# A two-helix minibinder against ribosome-binding factor A

The binder covers a surface of *Akkermansia muciniphila* ribosome-binding factor A that has two adjoining parts. One is a patch of strands and loops rich in isoleucine, valine and glycine. The other is a helix with a nonpolar face and acidic residues toward its end.

Target sequence: MSRRTDKVNELLRREIGTTIQRDFEFPGTIVTVIEVEVTDDLKEGKVWVGVVGKMAPSQVLEKLNSRHGLIQSAVARRVVLRNTPRLTFRLDDSAQRGVDLVNLLEDIDKNLPKAPPADAENDGE

Starting binder, 65 residues: SNLSLDERIALFKANAESTLRRFREKYAKAAGDEAKARLIAEKTRGVERGTRMYLESIDAYEASQ

Folding the sequences together gives this model.
Amino acid sequence: MSRRTDKVNELLRREIGTTIQRDFEFPGTIVTVIEVEVTDDLKEGKVWVGVVGKMAPSQVLEKLNSRHGLIQSAVARRVVLRNTPRLTFRLDDSAQRGVDLVNLLEDIDKNLPKAPPADAENDGE
Amino acid sequence: SNLSLDERIALFKANAESTLRRFREKYAKAAGDEAKARLIAEKTRGVERGTRMYLESIDAYEASQ
């Protein structure tokens, strides 16, 4: 929430991404750390991971979550923080969120009297 | 499906481009409505940022091939 937390989130995103790229292998699959959200007390962190490739996202997440301690230790050696957050890895759903958000924005247009005509937003897939 | 990594990358890029284009269209239609434009920006910022990060990772992968 705070600007200091925003900087910590970005630093952790970079360092976690580097650690995963260095220490993990995902055959035929590109794994991306999209976002990190730590609590204000730095005790917990949520890591959103993008998966593009042959491996099922659940397999990627299981591998990362089962080894979260190794990742936490590597990050603690590179980033000076008051606490090292316990990391939980979640699937980033940006593609589905993008579709849902386009639909939400169309609803906003229909519910606002000043909105432009909505037909242009529904030009298909 | 038994898509190759290259095929999965192409599908991801096409979907990402379509989503970002639709966001841009919503921004354009909100011209002159500051409150609506701000709401749209607030709602789309995370998806746009995340999409860019996927594309950067894909670019790095492709450059290494």

All structures and outcomes here are computed rather than measured, so each verdict on binding is a prediction from a modelled interface.

The strand patch centres on target I30, T32, I34 and V52, while the target helix presents G98, L101, V102 and L105, followed by E106 and D109. Each mutant is made from, and compared with, the best design so far, called the baseline. Residues belong to the binder unless marked as the target's.

## Across the binding face

Would the T19I/F23M/I58E mutant bind the target less well than the baseline? Yes, it is predicted to bind far less well. In the baseline, T19 lies against target G98, F23 against target L101 and V102, and I58 against target I30. The mutant cannot be placed reliably, so its contacts are unknown. A charge beside nonpolar target I30 could be costly, but the three mutations cannot be separated.

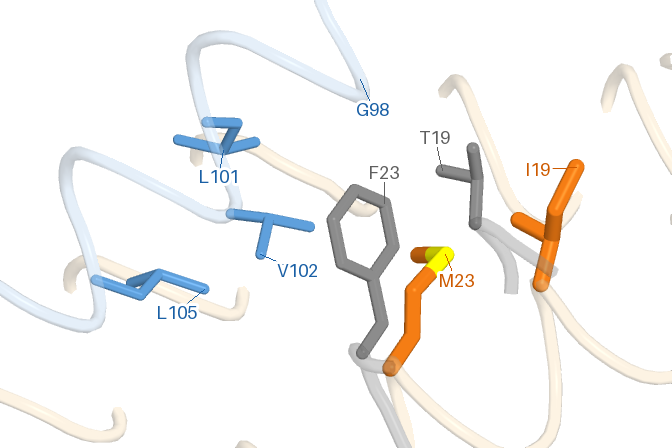
F23M and T19I are overlaid on the baseline pose near target G98, L101 and V102, with old side chains gray, new ones orange and target residues blue. These views use one predicted model apiece and draw its polar contacts as dashes; a bond that most other predictions lack is treated as absent in the text.

What happens to affinity when I40Y and Y54F are introduced? Predicted affinity falls. Beforehand, I40 touches target L105, and Y54 covers target I34, G50 and V52 while hydrogen bonding to target D92. No dependable pose emerges afterward. Phenylalanine lacks the hydroxyl for that bond, but crowding by the larger Y40 is also a possible cause.

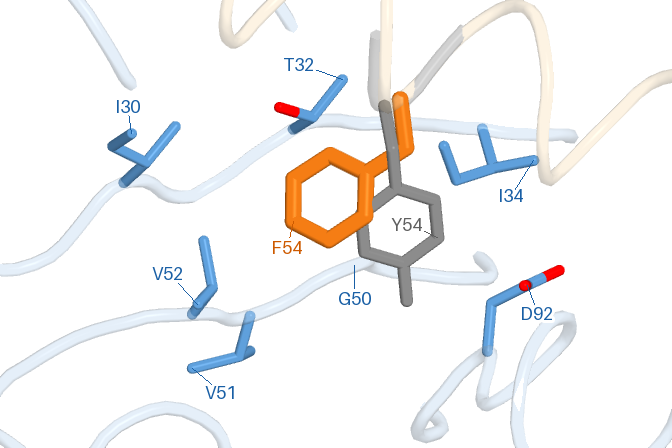
Y54F is shown among target I34, G50, V52 and D92.

Does the L5F/E25N/I58V mutant outperform the baseline at binding? No, it is predicted to underperform by a wide margin. In the baseline, L5 meets target G28, I58 meets target I30, and E25 has no lasting partner. The mutant's placement is uncertain. Enlarging one nonpolar side chain while shortening the other may spoil their fit at this edge of the strands.

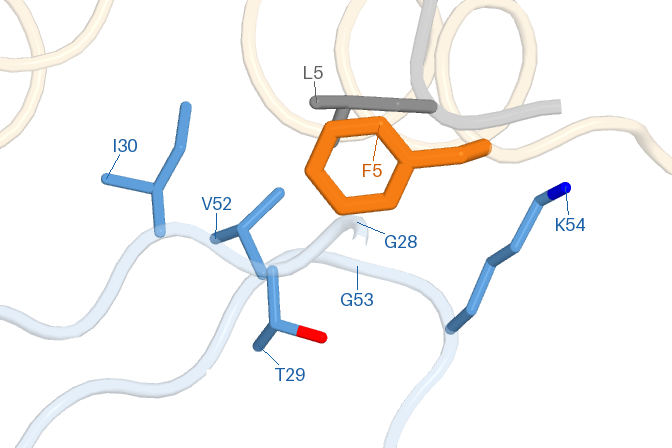
L5F is overlaid on the baseline pose near target G28, I30 and K54.

## The target's acidic helix end and its loops

Briefly, what do R8H, K26Q and K36R do to binding? They greatly impair predicted binding. R8 originally rests on target G53, while K26 and K36 both form salt bridges with target D109 and touch nearby target leucines. Altering both lysines may disturb that arrangement, although without a trustworthy pose no single mutation can be blamed.

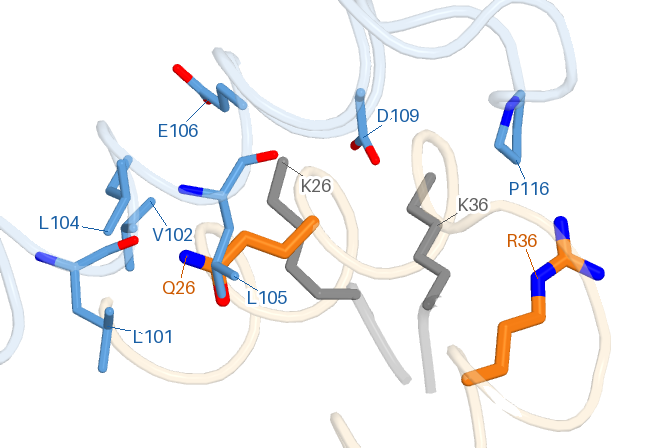
K26Q and K36R are overlaid on the baseline pose near target L105, E106 and D109.

Is the interaction likely to be reinforced by R21S, K26N and K36R? No, it is predicted to be undermined. R21 has no regular contact to lose, but both lysines that pair with target D109 change again. Asparagine is short and neutral, and arginine carries its charge on a broader group. Either might fit less well, but the mutant's contacts remain unresolved.

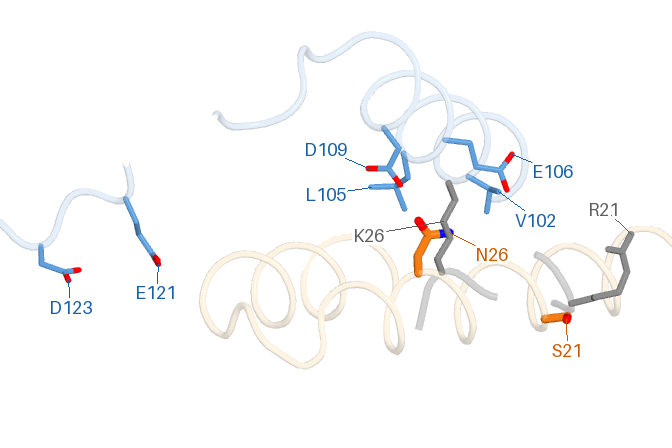
K26N and R21S are shown with target V102, L105, E106 and D109.

Are L5S and R8H together deleterious to binding? No, they are predicted to be highly advantageous, and both enter the baseline. S5 keeps the leucine's contact with target G28 and adds target K54, while H8 sits on target G53 as the arginine did. Removing a positive charge near target K54 may help, though the gain belongs to the pair.

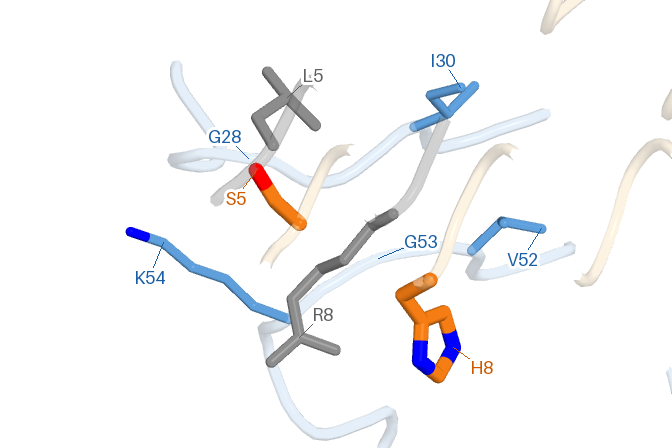
R8H and L5S are shown beside target G28, G53 and K54.

Would the K26L mutant bind less well than the baseline? No, it is predicted to bind better, and it becomes the baseline. K26 touches target L105 and forms salt bridges with target E106 and D109. Leucine gives up the bridges but lies against target L105 and E106. Elsewhere, R22 gains a hydrogen bond to target N103, and F23 reaches target G98. Close packing along this helix appears to matter more than a charge at position 26.

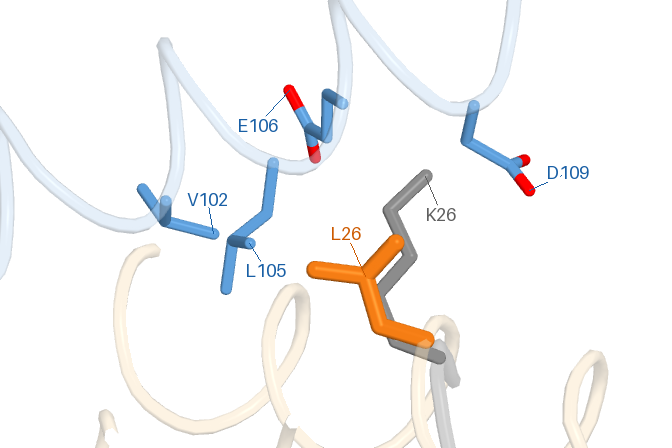
K26L is shown facing target V102, L105, E106 and D109.

## The strand patch and its borders

What happens to affinity when A28H, T44L and S57W are introduced? Computed affinity falls steeply. In the baseline, A28 has no steady partner, T44 touches target L101, and S57 hydrogen bonds to target T32. The mutant has no convincing pose. Tryptophan replaces a small hydroxyl side chain with a large ring system, and leucine also adds bulk, so crowding at either site is plausible.

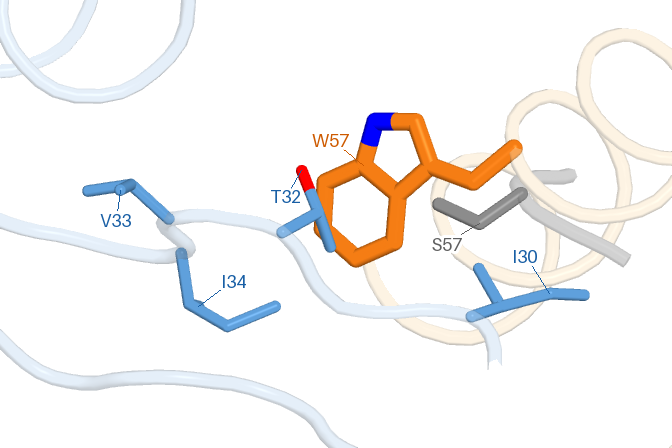
S57W is shown beside target I30, T32 and I34.

Does the S57E/Y61R mutant outperform the baseline? No, its predicted binding is far weaker. E57 touches target I30 and T32 but loses the serine's hydrogen bond to the latter. R61 meets target I30 as the tyrosine did, and R49 loses a salt bridge with target E10. The missing bonds and the new charges around a nonpolar residue may both contribute.

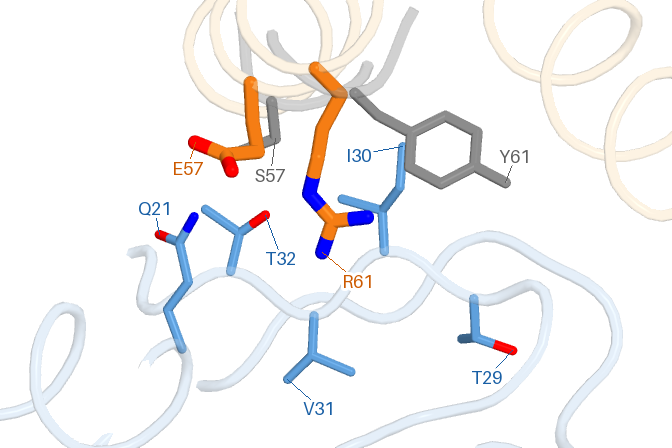
S57E and Y61R are shown near target I30 and T32.

In short, how do D33L and Y61I affect binding? They are predicted to impair it severely. D33 sits in a binder loop without a persistent target contact, whereas Y61 covers target I30. Losing that aromatic ring is the more direct explanation, but the mutant cannot be positioned with confidence, and an effect on the loop remains possible.

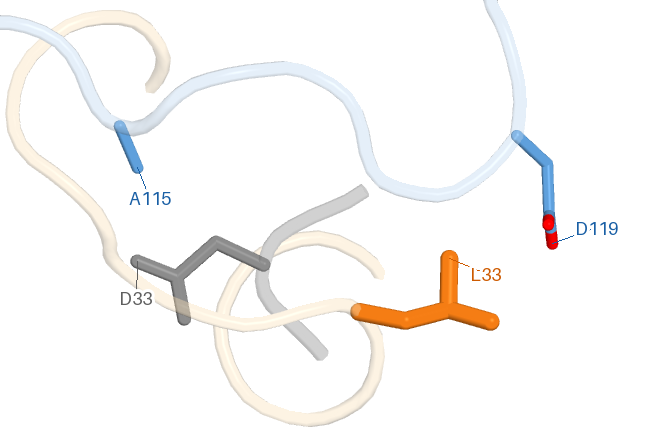
D33L is overlaid on the baseline pose with target A115 and D119.

Is the interaction likely to be reinforced by F12W? No, it is expected to be badly undermined. Both rings touch target V52 and A95, and Y54 loses its contact with target A95. That small difference hardly explains so large a drop. Tryptophan may be too bulky for the spot where target strand and helix meet.

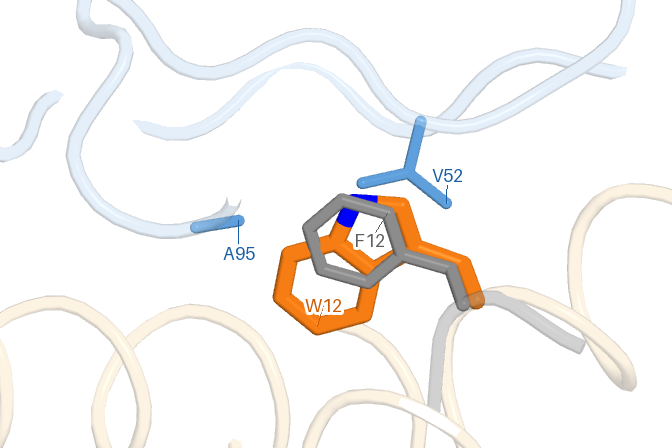
F12W is shown with target V52 and A95.

Is the S5L/Y54I pair deleterious to binding? No, it is predicted to be advantageous, and both mutations carry forward. L5 keeps target G28 and trades target K54 for I30. I54 settles on target T32 and I34, giving up the tyrosine's contacts with target G50, V52 and A95 and its hydrogen bonding to target D92. F23, T44 and V47 also lose contacts on the target helix. These losses leave the gain unexplained, though a compact branched residue may suit the strands.

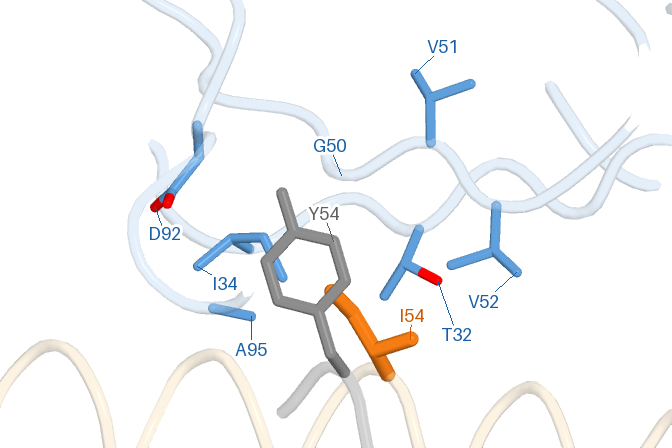
Y54I is shown among target T32, I34, V52 and D92.

Would the H8F/K36R/R49P mutant bind less well than the baseline? Yes, weaker binding is predicted. F8 still touches target G53 and K54 but cannot make the histidine's hydrogen bond to the target G53 backbone. R36 preserves the salt bridge with target D109. P49 removes a like charge near target R13, but also a hydrogen bond to the target I34 backbone, and F23 shifts from target L101 to G98. Lost hydrogen bonds or a helix distorted by proline could account for the decline.

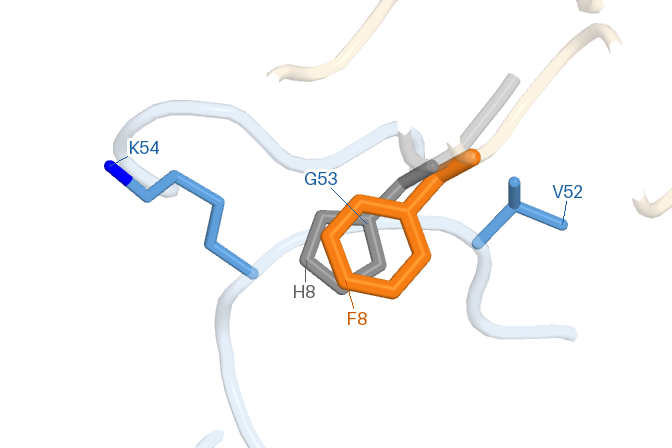
H8F is shown beside target V52, G53 and K54.

## The nonpolar face of the target helix

What happens to affinity when L26Q and K43V are introduced? Modelled affinity falls sharply. In the baseline, L26 and K43 both lean on target L105, and L26 also touches target E106. No reliable pose is available for the mutant. Making one side chain polar and shortening the other may leave this stretch of helix poorly covered.

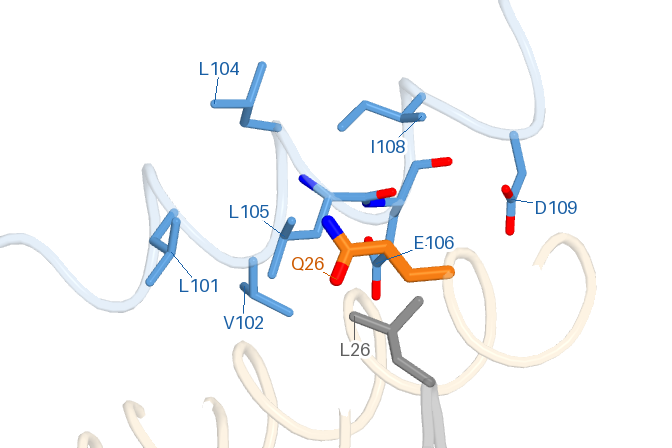
L26Q is overlaid on the baseline pose near target L105, E106 and D109.

Does the F23L/L26Q/K43V mutant outperform the baseline? Yes, it is predicted to bind better, and all three mutations are kept. L23 retains target L101 and V102, Q26 touches target L105 and hydrogen bonds to target D109, and V43 meets target R97 and L101 in place of L105. T19, L39 and I40 gain contacts along the target helix, while F12 loses target A95. Only F23L distinguishes this mutant from the previous one, so it is decisive in this setting, perhaps because a smaller side chain lets the helices settle together.

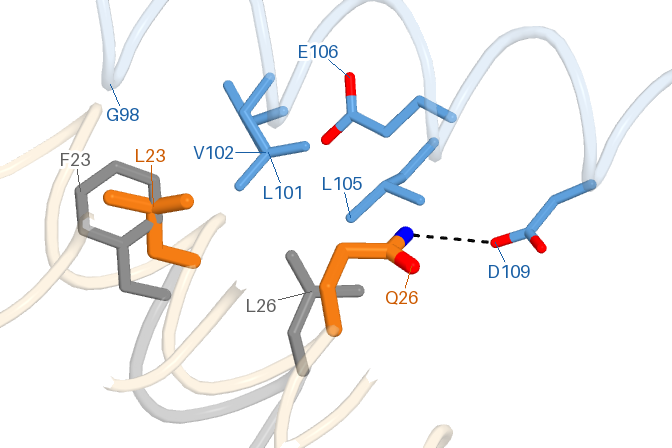
L26Q and F23L are shown facing target L101, V102, L105 and D109.

Briefly, what does L39S do to binding? It has essentially no predicted effect, and the baseline keeps L39. Leucine rests on target L101, which serine only grazes. Meanwhile, L23 gains target G98 and V43 loses target R97. The contact at position 39 seems dispensable, possibly because L23 and V43 also cover target L101.

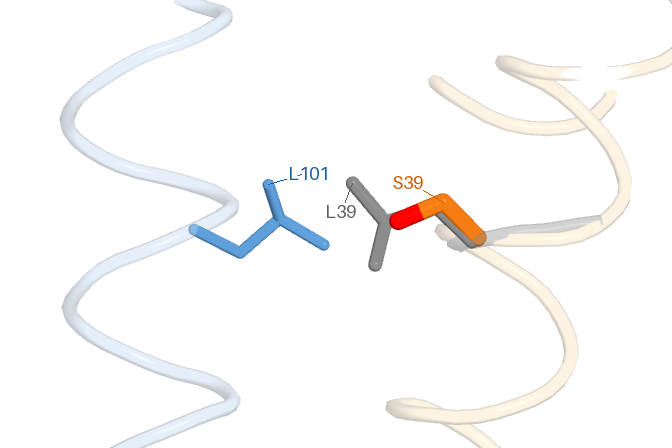
L39S is shown beside target L101.

## The binder's second helix over the strands

Is the interaction likely to be reinforced by M53L and S57D? No, it is predicted to stay much as it is, so neither is adopted. L53 keeps the methionine's contact with target I34 but loses target R13. D57 preserves the hydrogen bond to target T32, which E57 did not, suggesting that a short polar side chain fits here even when charged.

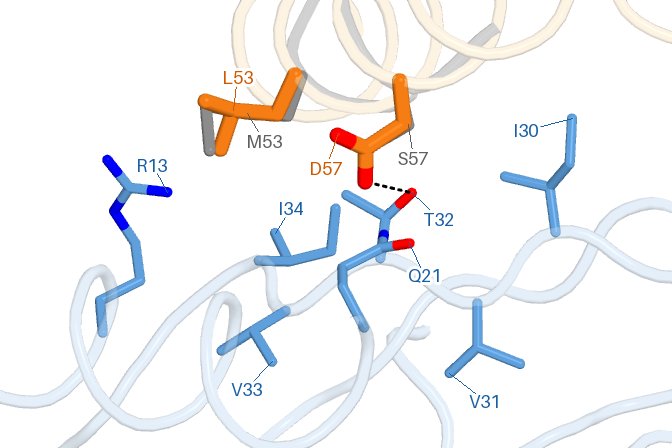
M53L and S57D are shown with target R13, T32 and I34.

Are G50S and S64A deleterious to binding? Yes, they are predicted to be strongly deleterious. In the baseline, G50 just brushes target I34 and S94, and S64 makes no consistent contact. Even a small side chain at position 50 may obstruct a close approach, but that is tentative, since the mutant's pose is uncertain and neither mutation is tested alone.

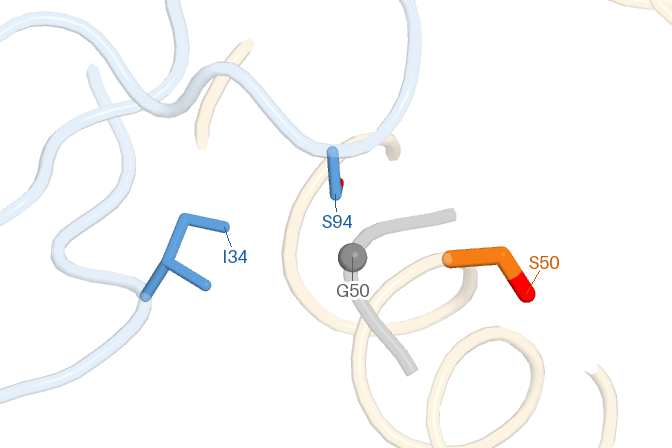
G50S is overlaid on the baseline pose near target I34 and S94.

Would the L3Q/I58F mutant bind less well than the baseline? No, it is predicted to bind about as well, and the baseline stands. Q3 drops a glancing contact with target K54, and F58 covers target I30 as isoleucine did. I9 and I54 gain target V52, L5 moves from target G28 to T29, and H8 loses target K54 and its hydrogen bond to target G53. The gains and losses may roughly cancel.

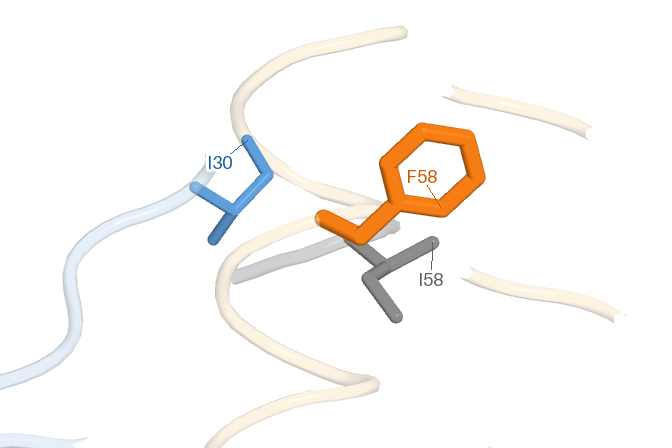
I58F is shown beside target I30.

## The whole interface

The best design overall is the one produced by F23L/L26Q/K43V. It differs from the start by R8H, F23L, K26Q, K43V and Y54I, has a confidently modelled interface, and is predicted to bind far better.

Its sequence: SNLSLDEHIALFKANAESTLRRLREQYAKAAGDEAKARLIAEVTRGVERGTRMILESIDAYEASQ

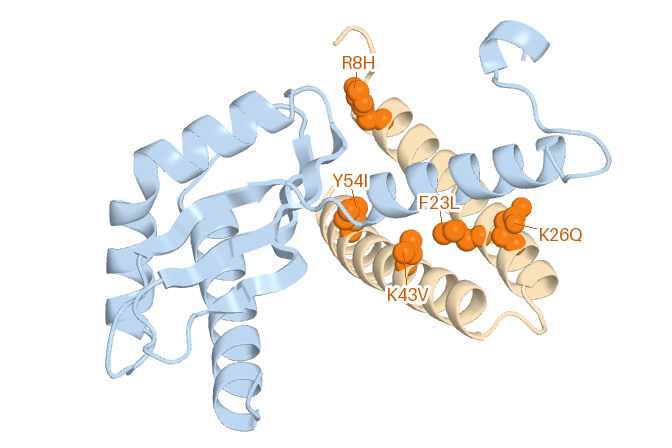
The final complex is shown with the target pale blue, the binder pale orange and the side chains that differ from the start as orange spheres.

Along the target helix, the predictions favor moderately sized aliphatic residues, with L23, I40 and V43 covering target L101, V102 and L105. Position 26 needs no positive charge: leucine serves alongside F23, while glutamine with V43 is favored once position 23 is leucine. Position 39 tolerates serine.

Over the strands and loops, they favor phenylalanine at 12 against target V52, isoleucine at 54 against target T32 and I34, and sizeable nonpolar or aromatic residues at 58 and 61 around target I30. Hydrogen bonds border this patch, from H8 and R49 to the target backbone and from a short polar residue at 57 to target T32.

The clearest thing to avoid is tryptophan at 12. Less certainly, because the evidence comes from combined mutations, the predictions disfavor charges at 58 and 61, long or bulky residues at 57, arginine at 36, proline at 49 and serine in place of G50.